Q: The target is YfiA, a bacterial ribosome-associated cold shock response protein.

Target sequence: MLKITSKQLEVTAPIRERIESRFEKLSRHDVQLINPHVIITEEKPGFKIEASVGIPNGELFAQAKHDNLYAAITAMGQKLEKQLNRLTHKPEAQRFASIDHSEEAINVEEDYEEEDAA

Starting antibody Fv: VH: QVQLVQSGAEVKKPGSSVKVSCKASGYTFTRFSISWVRQAPGQGLEYLGYINPLFGYTNYNDKFKGRVTITADKSTSTAYMELSSLRSEDTAVYYCARDGNAQSPDGLDVWGQGTMVTVSS VL: DVVMTQSPLSLPVTLGQPASISCRSSQSLLDGLGKDSLYWFQQRPGQSPRRLIYKVSNRSSGVPDRFSGSGSGTDFTLKISRVEAEDVGVYYCMQGLLLPFTFGQGTKLEIK

A model of the two together, with the target as the first chain:
């Protein structure tokens, strides 16, 4: 089960939903996710988010820091996705992951407004 | 096309349990949480709790003191709410509703038709 | 629990006239991105609730533009610019920031 740990801030429904959405995106890779765990730490200034999740042949881990928690969550999710792609035969992702780490300027608010097409 | 269809009305005696089903269709079941809300006759809306079907995570309104259990069956795209130790004040219409996520508009966007549960004598 | 207080609880309105419903929360509903987790629902007689407005001011699909939402922090308003017969029902605000989600008491809108 997804576990979210935080001592310094209350994990609101929007925060939980944002984190769950990142792991839902990972689950689309047809790989079992084992015991996902997210740790949120308020640093002054800003936030650190750490995420770990098991997979059948390894473990994914990501850390992100940002002055905006939702941006940190987005960055964490993207790093996990890049690692999963690398482990599932996506060599191109490794090269762009290095570049993408320096260019993680993603509009956090877009995650709220993505259409869910059922 | 997105639809939540609930099980039929139930009449129960005090002290018994009821389990209401909510079958989802027209969307990917594991991408959205399912919430449960009730409405006593002539009264307002009261939140019971929710389930995330992908991870099985639940959260319950503490007002019900562990009498509520919410489950989901991914293979049938169906959520369930069970309320135990029924009392006459549990007489209400019980709704399931789909909760949004970070990828779509949130806030209970699709509702089931409701299930009347009557607890009497 | 966050307490949601609606006013008025009963709202008789003449057809074609505006209507306004107030909702106040016992604490801020701001979600950390500058958006308040405040929602409006309509329940027509004998029907399930229907979401009208999400995140304060965003109309759900199929909701007429005569419905609008505004407010921030702890004070929120639903407005109907010109009431039509089909608008009869009970309107609820809900906060979606902290579990359990909580609703206002409801405002019954009637045509007088």
């Amino acid at each position: 089960m997804l576990k979210i740990t935080s001592k310094q801030l209350e994990v609101t429904a929007p925060i939980r939903e944002r984190i769950e959405s990142r792991f839902e995106k990972l689950s689309r890779h047809d790989v079992q996710l084992i015991n996902p765990h997210v740790i949120i730490t308020e640093e002054k200034p800003g936030f650190k988010i750490e995420a770990s999740v098991g997979i059948p042949n390894g473990e994914l881990f990501a850390q992100a820091k940002h002055d905006n928690l939702y941006a940190a969550i987005t960055a964490m999710g993207q790093k996990l996705e890049k690692q999963l792609n690398r482990l599932t035969h996506k060599p191109e992702a490794q090269r762009f992951a290095s570049i993408d780490h320096s260019e993680e300027a993603i509009n956090v608010e877009e995650d709220y407004e993505e259409e869910d097409a059922a | 096309q997105v639809q939540l269809v609930q099980s039929g009305a139930e009449v129960k005696k005090p002290g018994s349990s009821v389990k209401v089903s909510c079958k989802a269709s027209g969307y990917t079941f594991t991408r959205f949480s399912i919430s449960w809300v009730r409405q006593a006759p002539g009264q307002g809306l009261e939140y019971l709790g929710y389930i995330n079907p992908l991870f099985g995570y639940t959260n319950y309104n503490d007002k019900f003191k562990g009498r509520v259990t919410i489950t989901a069956d991914k293979s049938t795209s169906t959520a369930y709410m069970e309320l135990s130790s029924l009392r006459s004040e549990d007489t209400a219409v019980y709704y399931c509703a789909r909760d949004g996520n970070a990828q779509s508009p949130d806030g209970l966007d699709v509702w089931g038709q409701g299930t009347m549960v009557t607890v009497s004598s | 629990d966050v307490v949601m207080t609606q006013s008025p609880l009963s709202l008789p309105v003449t057809l074609g006239q505006p209507a306004s419903i107030s909702c106040r929360s016992s604490q801020s509903l701001l979600d950390g991105l500058g958006k308040d987790s405040l929602y409006w629902f309509q329940q027509r007689p004998g029907q399930s609730p229907r979401r009208l407005i999400y995140k304060v001011s965003n109309r759900s699909s199929g909701v007429p533009d005569r419905f609008s939402g505004s407010g921030s922090g702890t004070d929120f308003t639903l407005k109907i610019s010109r009431v039509e017969a089909e608008d009869v029902g009970v309107y609820y605000c809900m906060q979606g920031l902290l579990l359990p989600f909580t609703f206002g008491q409801g405002t019954k809108l009637e045509i007088k």

A: All structures and outcomes here are model predictions, untested by experiment.

Q: Numbering each chain sequentially, what happens with aspartate in place of light Leu33?

A: This CDR-L1 leucine rests against target Tyr70 and Val108. The variant ranks lower than the start, which remains the running best. The aspartate cannot be placed reliably, but trading a hydrophobic contact for a charge is a plausible cost.

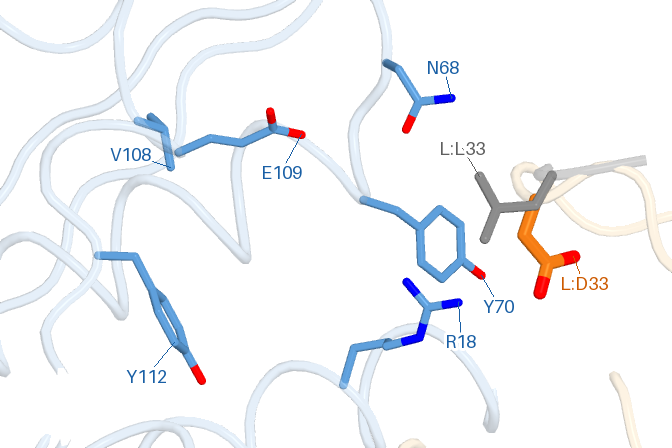
Aspartate (orange) in place of light Leu33 (gray), with target residues in blue, including Arg18, Tyr70 and Val108. The close-ups each come from a single predicted structure, whose polar contacts are dashed; the description keeps to bonds found in a majority of the models.

Q: And isoleucine in place of light Asp31?

A: The aspartate, also in CDR-L1, lies against target Pro14. Predicted binding is reduced. With no dependable pose for the variant, it is only an inference that the loop prefers a small polar side chain here.

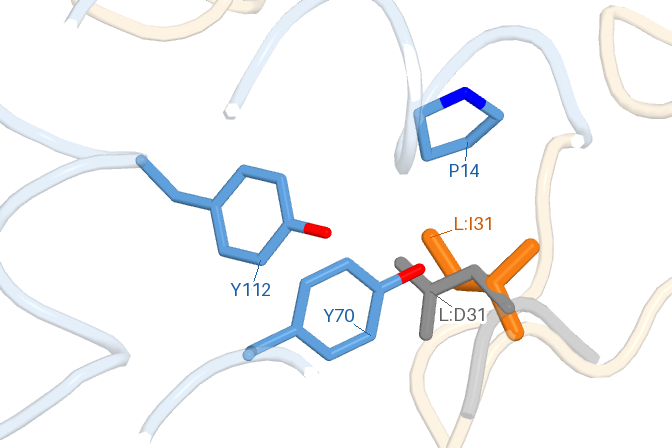
Isoleucine in place of light Asp31, overlaid on the earlier design's pose, with target Pro14, Tyr70 and Tyr112.

Q: What about glycine in place of heavy Asn101?

A: This CDR-H3 asparagine has no consistent contact with the target. Predicted binding is essentially unchanged, so the mutation is not kept. The glycine backbone forms a hydrogen bond to target Glu17, a gain perhaps offset by greater loop flexibility.

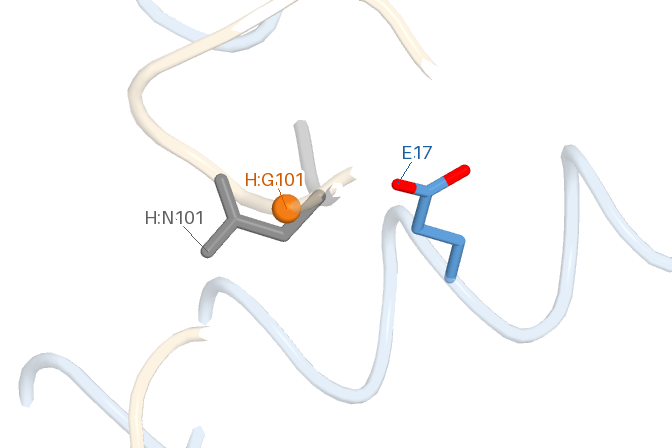
Glycine in place of heavy Asn101, with target Glu17.

Q: How does tyrosine in place of heavy Phe55 fare?

A: The phenylalanine reaches from CDR-H2 to target Leu2, Phe23 and Pro36. The variant is expected to be a weaker binder than the running best. Its contacts are uncertain, though this hydrophobic patch may offer the added hydroxyl no partner.

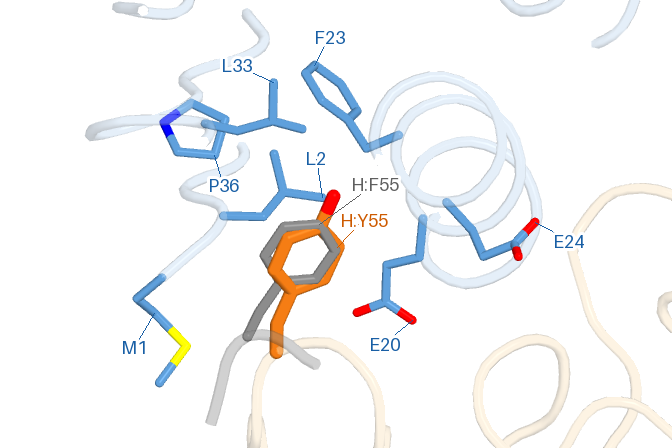
Tyrosine in place of heavy Phe55, with target residues including Leu2, Phe23 and Pro36.

Q: What does methionine in place of light Gly96 do?

A: That glycine in CDR-L3 just grazes target Ala13 and Pro14. The variant scores below the running best. No clear binding arrangement emerges to explain why; a long side chain might crowd the loop or change its shape.

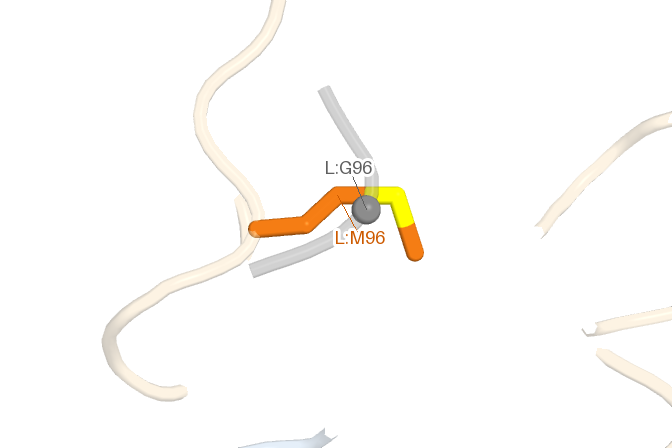
Methionine in place of light Gly96, with no target residue near enough to be drawn.

Q: What about alanine in place of heavy Phe55?

A: This removes the ring that meets target Leu2, Phe23 and Pro36. The modelled interaction gets weaker, and the pose is uncertain. Taken with the tyrosine result, this suggests that the patch prefers a side chain both large and nonpolar.

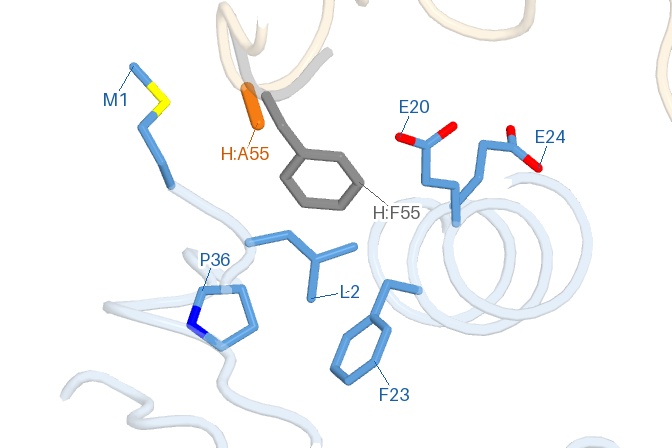
Alanine in place of heavy Phe55, overlaid on the earlier design's pose, with target residues including Leu2, Phe23 and Pro36.

Q: And next door, valine in place of heavy Leu54?

A: The leucine leans on target Glu24 and Ser27. This variant ranks lower, leaving the start as the running best. The valine's position is unresolved, but being shorter, it may not reach the same surface.

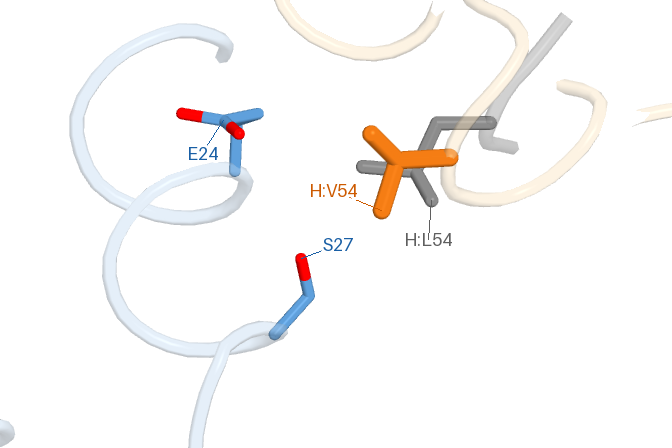
Valine in place of heavy Leu54, with target Glu24 and Ser27.

Q: What comes of methionine in place of heavy Asn101?

A: The asparagine, as before, has no regular partner on the target. Predicted binding is improved, and this variant becomes the running best. The methionine makes no lasting target contact in this variant either, so the contacts do not explain the gain.

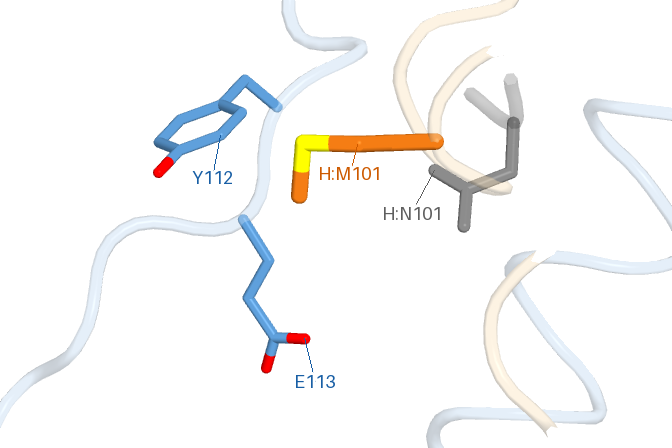
Methionine in place of heavy Asn101, with target Tyr112 and Glu113.

Q: How about serine in place of heavy Ala102?

A: In the running best, this CDR-H3 alanine only brushes target Glu17, Ser21 and Asp111. The variant ranks about level, so alanine stays. Serine hydrogen-bonds to the backbone of target Glu17 and sits against that residue and target Arg18. The new bond may merely repay the cost of taking the hydroxyl out of water.

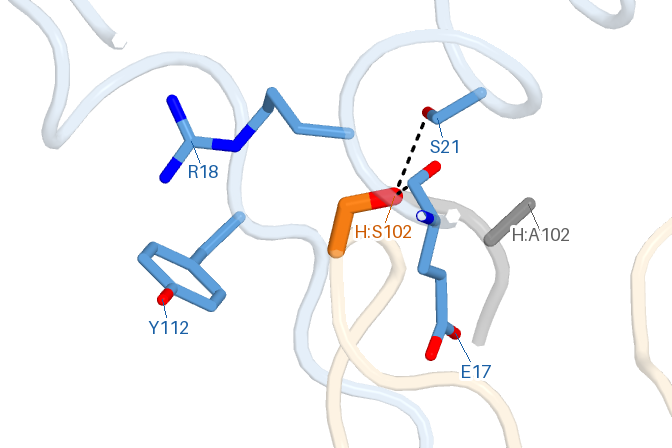
Serine in place of heavy Ala102, with the old binder overlaid on the new pose beside target Glu17, Arg18, Ser21 and Tyr112.

Q: What happens with valine in place of light Leu33, together with arginine in place of light Lys35?

A: The leucine contacts target Tyr70, while the lysine, further along CDR-L1, has no settled contact. Predicted binding is about the same, and neither mutation is carried forward. Valine retains the contact with target Tyr70, and arginine lies against target Tyr112. A smaller hydrophobic residue may suffice at light position 33, though the two effects cannot be separated.

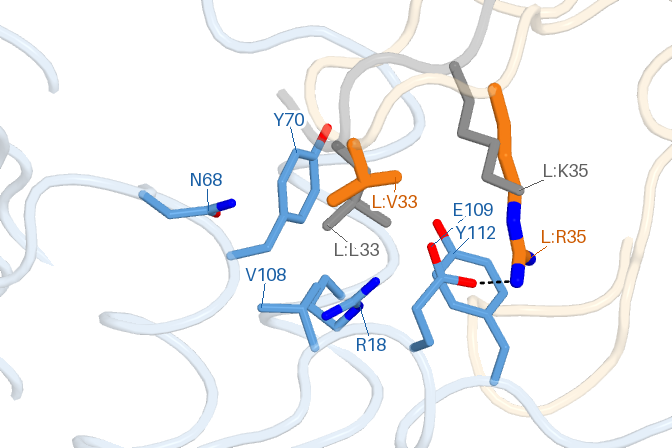
Valine in place of light Leu33 and arginine in place of light Lys35, with target residues including Tyr70 and Tyr112.

Q: And asparagine in place of heavy Arg31?

A: This CDR-H1 arginine forms a salt bridge with target Glu24 and lies along both that residue and the like-charged target Arg28. The variant scores far below the running best. It yields no trustworthy pose, but a short, neutral asparagine cannot form the salt bridge. That loss, with the lost packing, probably outweighs any relief from charge repulsion.

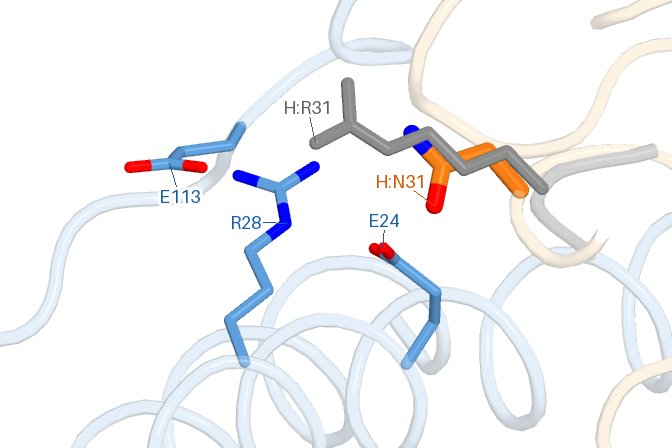
Asparagine in place of heavy Arg31, with target Glu24, Arg28 and Glu113.

Q: What does leucine in place of light Gly32 do?

A: The glycine, in CDR-L1, makes only glancing contact with target Asn68 and Tyr70. The modelled interaction gets stronger, making this the running best. Leucine settles against target Leu9, Ile15, Phe47 and Leu69, and neighboring light Leu33 gains contacts with target Pro14, Ile15 and Leu69. The likely benefit is burial of a hydrophobic patch that glycine cannot cover.

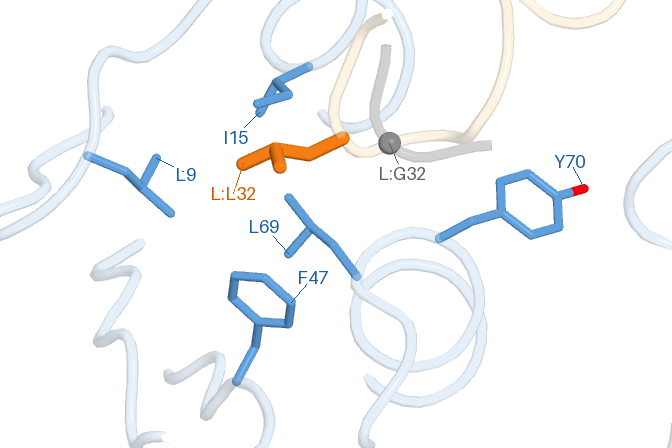
Leucine in place of light Gly32, with target Leu9, Ile15, Phe47, Leu69 and Tyr70.

Q: On this background, what about aspartate in place of light Leu33?

A: That leucine now touches target Pro14, Ile15, Leu69 and Tyr70. The variant ranks higher and becomes the running best. Aspartate forms a salt bridge with target Arg18 while staying against target Tyr70. Elsewhere, light Asp31 gains a hydrogen bond and packing with target Tyr70, and heavy Asn52 gains packing with target Glu20.

The same mutation lowers the ranking of the starting design, so context matters. Perhaps light Leu32 now provides the hydrophobic anchor and positions its neighbor where a negative charge finds a partner.

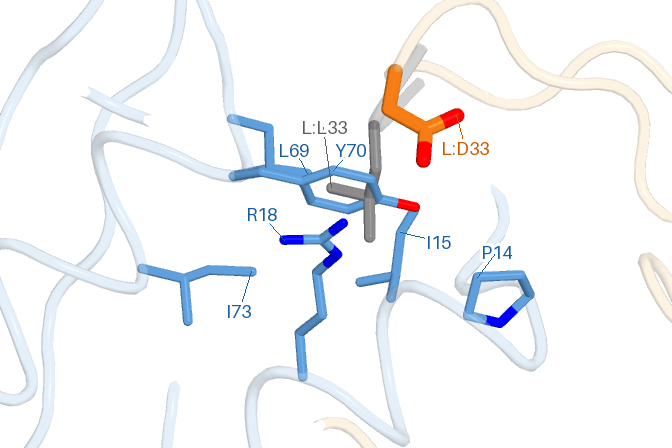
Aspartate in place of light Leu33, with target residues including Pro14, Arg18 and Tyr70.

Q: How does tryptophan in place of light Phe101 fare?

A: This CDR-L3 phenylalanine sits against target Ala13. Predicted binding is reduced, so phenylalanine stays. Tryptophan touches the same alanine and finds no new partner; its larger ring may fit the space less well.

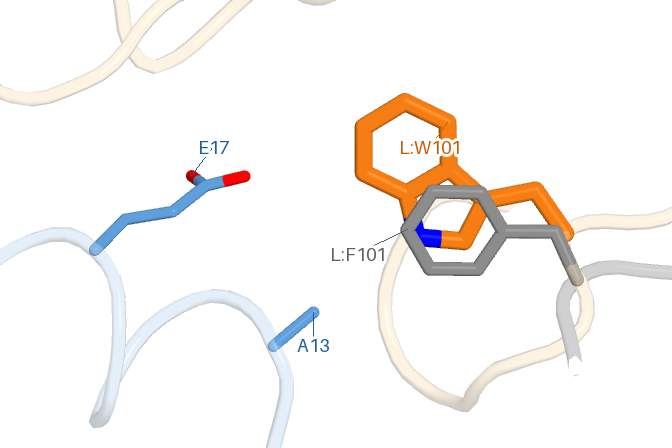
Tryptophan in place of light Phe101, with target Ala13 and Glu17.

Q: What about threonine in place of heavy Tyr57, along with tyrosine in place of light Ser37?

A: Heavy Tyr57 in CDR-H2 rests on target Arg16, and light Ser37 in CDR-L1 scarcely reaches target Pro14. The variant is expected to be a stronger binder, and both mutations enter the running best. The new light tyrosine presses against target Pro14, whereas the threonine only skims target Met1, Leu2 and Glu20.

Other contacts shift too. Light Asp31 leaves target Pro14 to pack and hydrogen-bond with target Thr12, light Leu32 trades contact with target Ile15 for renewed contact with Phe47, and heavy Asn52 loses its packing with target Glu20. Aromatic rings often pair well with proline, which may help here, but neither mutation is assessed alone, so neither can take the credit.

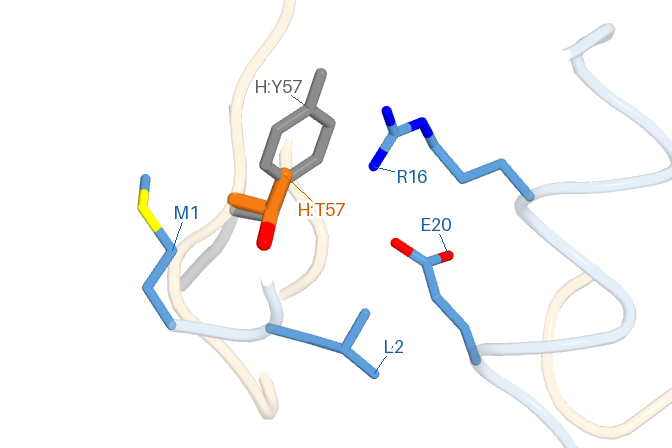
Threonine in place of heavy Tyr57, with target Met1, Leu2, Arg16 and Glu20.

Q: Which design is the best overall?

A: The one carrying heavy Thr57 and Met101 with light Leu32, Asp33 and Tyr37. It ranks far higher than the start, and its interface is predicted with confidence.

Final sequence: VH: QVQLVQSGAEVKKPGSSVKVSCKASGYTFTRFSISWVRQAPGQGLEYLGYINPLFGTTNYNDKFKGRVTITADKSTSTAYMELSSLRSEDTAVYYCARDGMAQSPDGLDVWGQGTMVTVSS VL: DVVMTQSPLSLPVTLGQPASISCRSSQSLLDLDGKDYLYWFQQRPGQSPRRLIYKVSNRSSGVPDRFSGSGSGTDFTLKISRVEAEDVGVYYCMQGLLLPFTFGQGTKLEIK

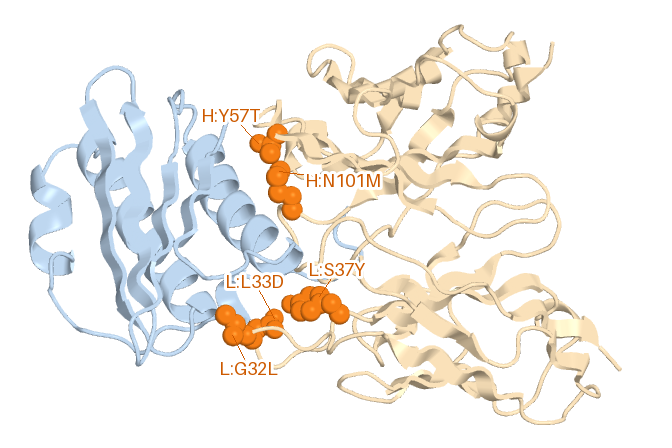
The whole final complex, with the target pale blue, the binder pale orange and side chains that differ from the start as orange spheres.

Q: What does this target want from a binder?

A: The predictions favor nonpolar side chains on two patches. Heavy Phe55 covers target Met1, Leu2, Phe23 and Pro36, while light Leu32 covers target Phe47, Leu69 and Tyr70. The target stretch from Glu10 to Pro14 is held by light Tyr37, Leu97, Leu98 and Phe101, with a backbone hydrogen bond between light Leu97 and target Ala13.

Around these, they favor matched polar groups: heavy Arg31 in a salt bridge with target Glu24, heavy Asn52 hydrogen-bonded to target Glu20, and light Asp31 to target Thr12 and Tyr70. Heavy Leu54 and Met101 add packing against target Glu24 in the final model. Aspartate at light position 33 is favored only in the later background containing light Leu32, and in the final model it keeps its contact with target Tyr70 but not its salt bridge.

The predictions argue most strongly against giving up heavy Arg31 for asparagine. They also disfavor shrinking heavy Phe55 or adding a hydroxyl to it, shortening heavy Leu54, making light Asp31 hydrophobic, and adding bulk at light Gly96 or Phe101.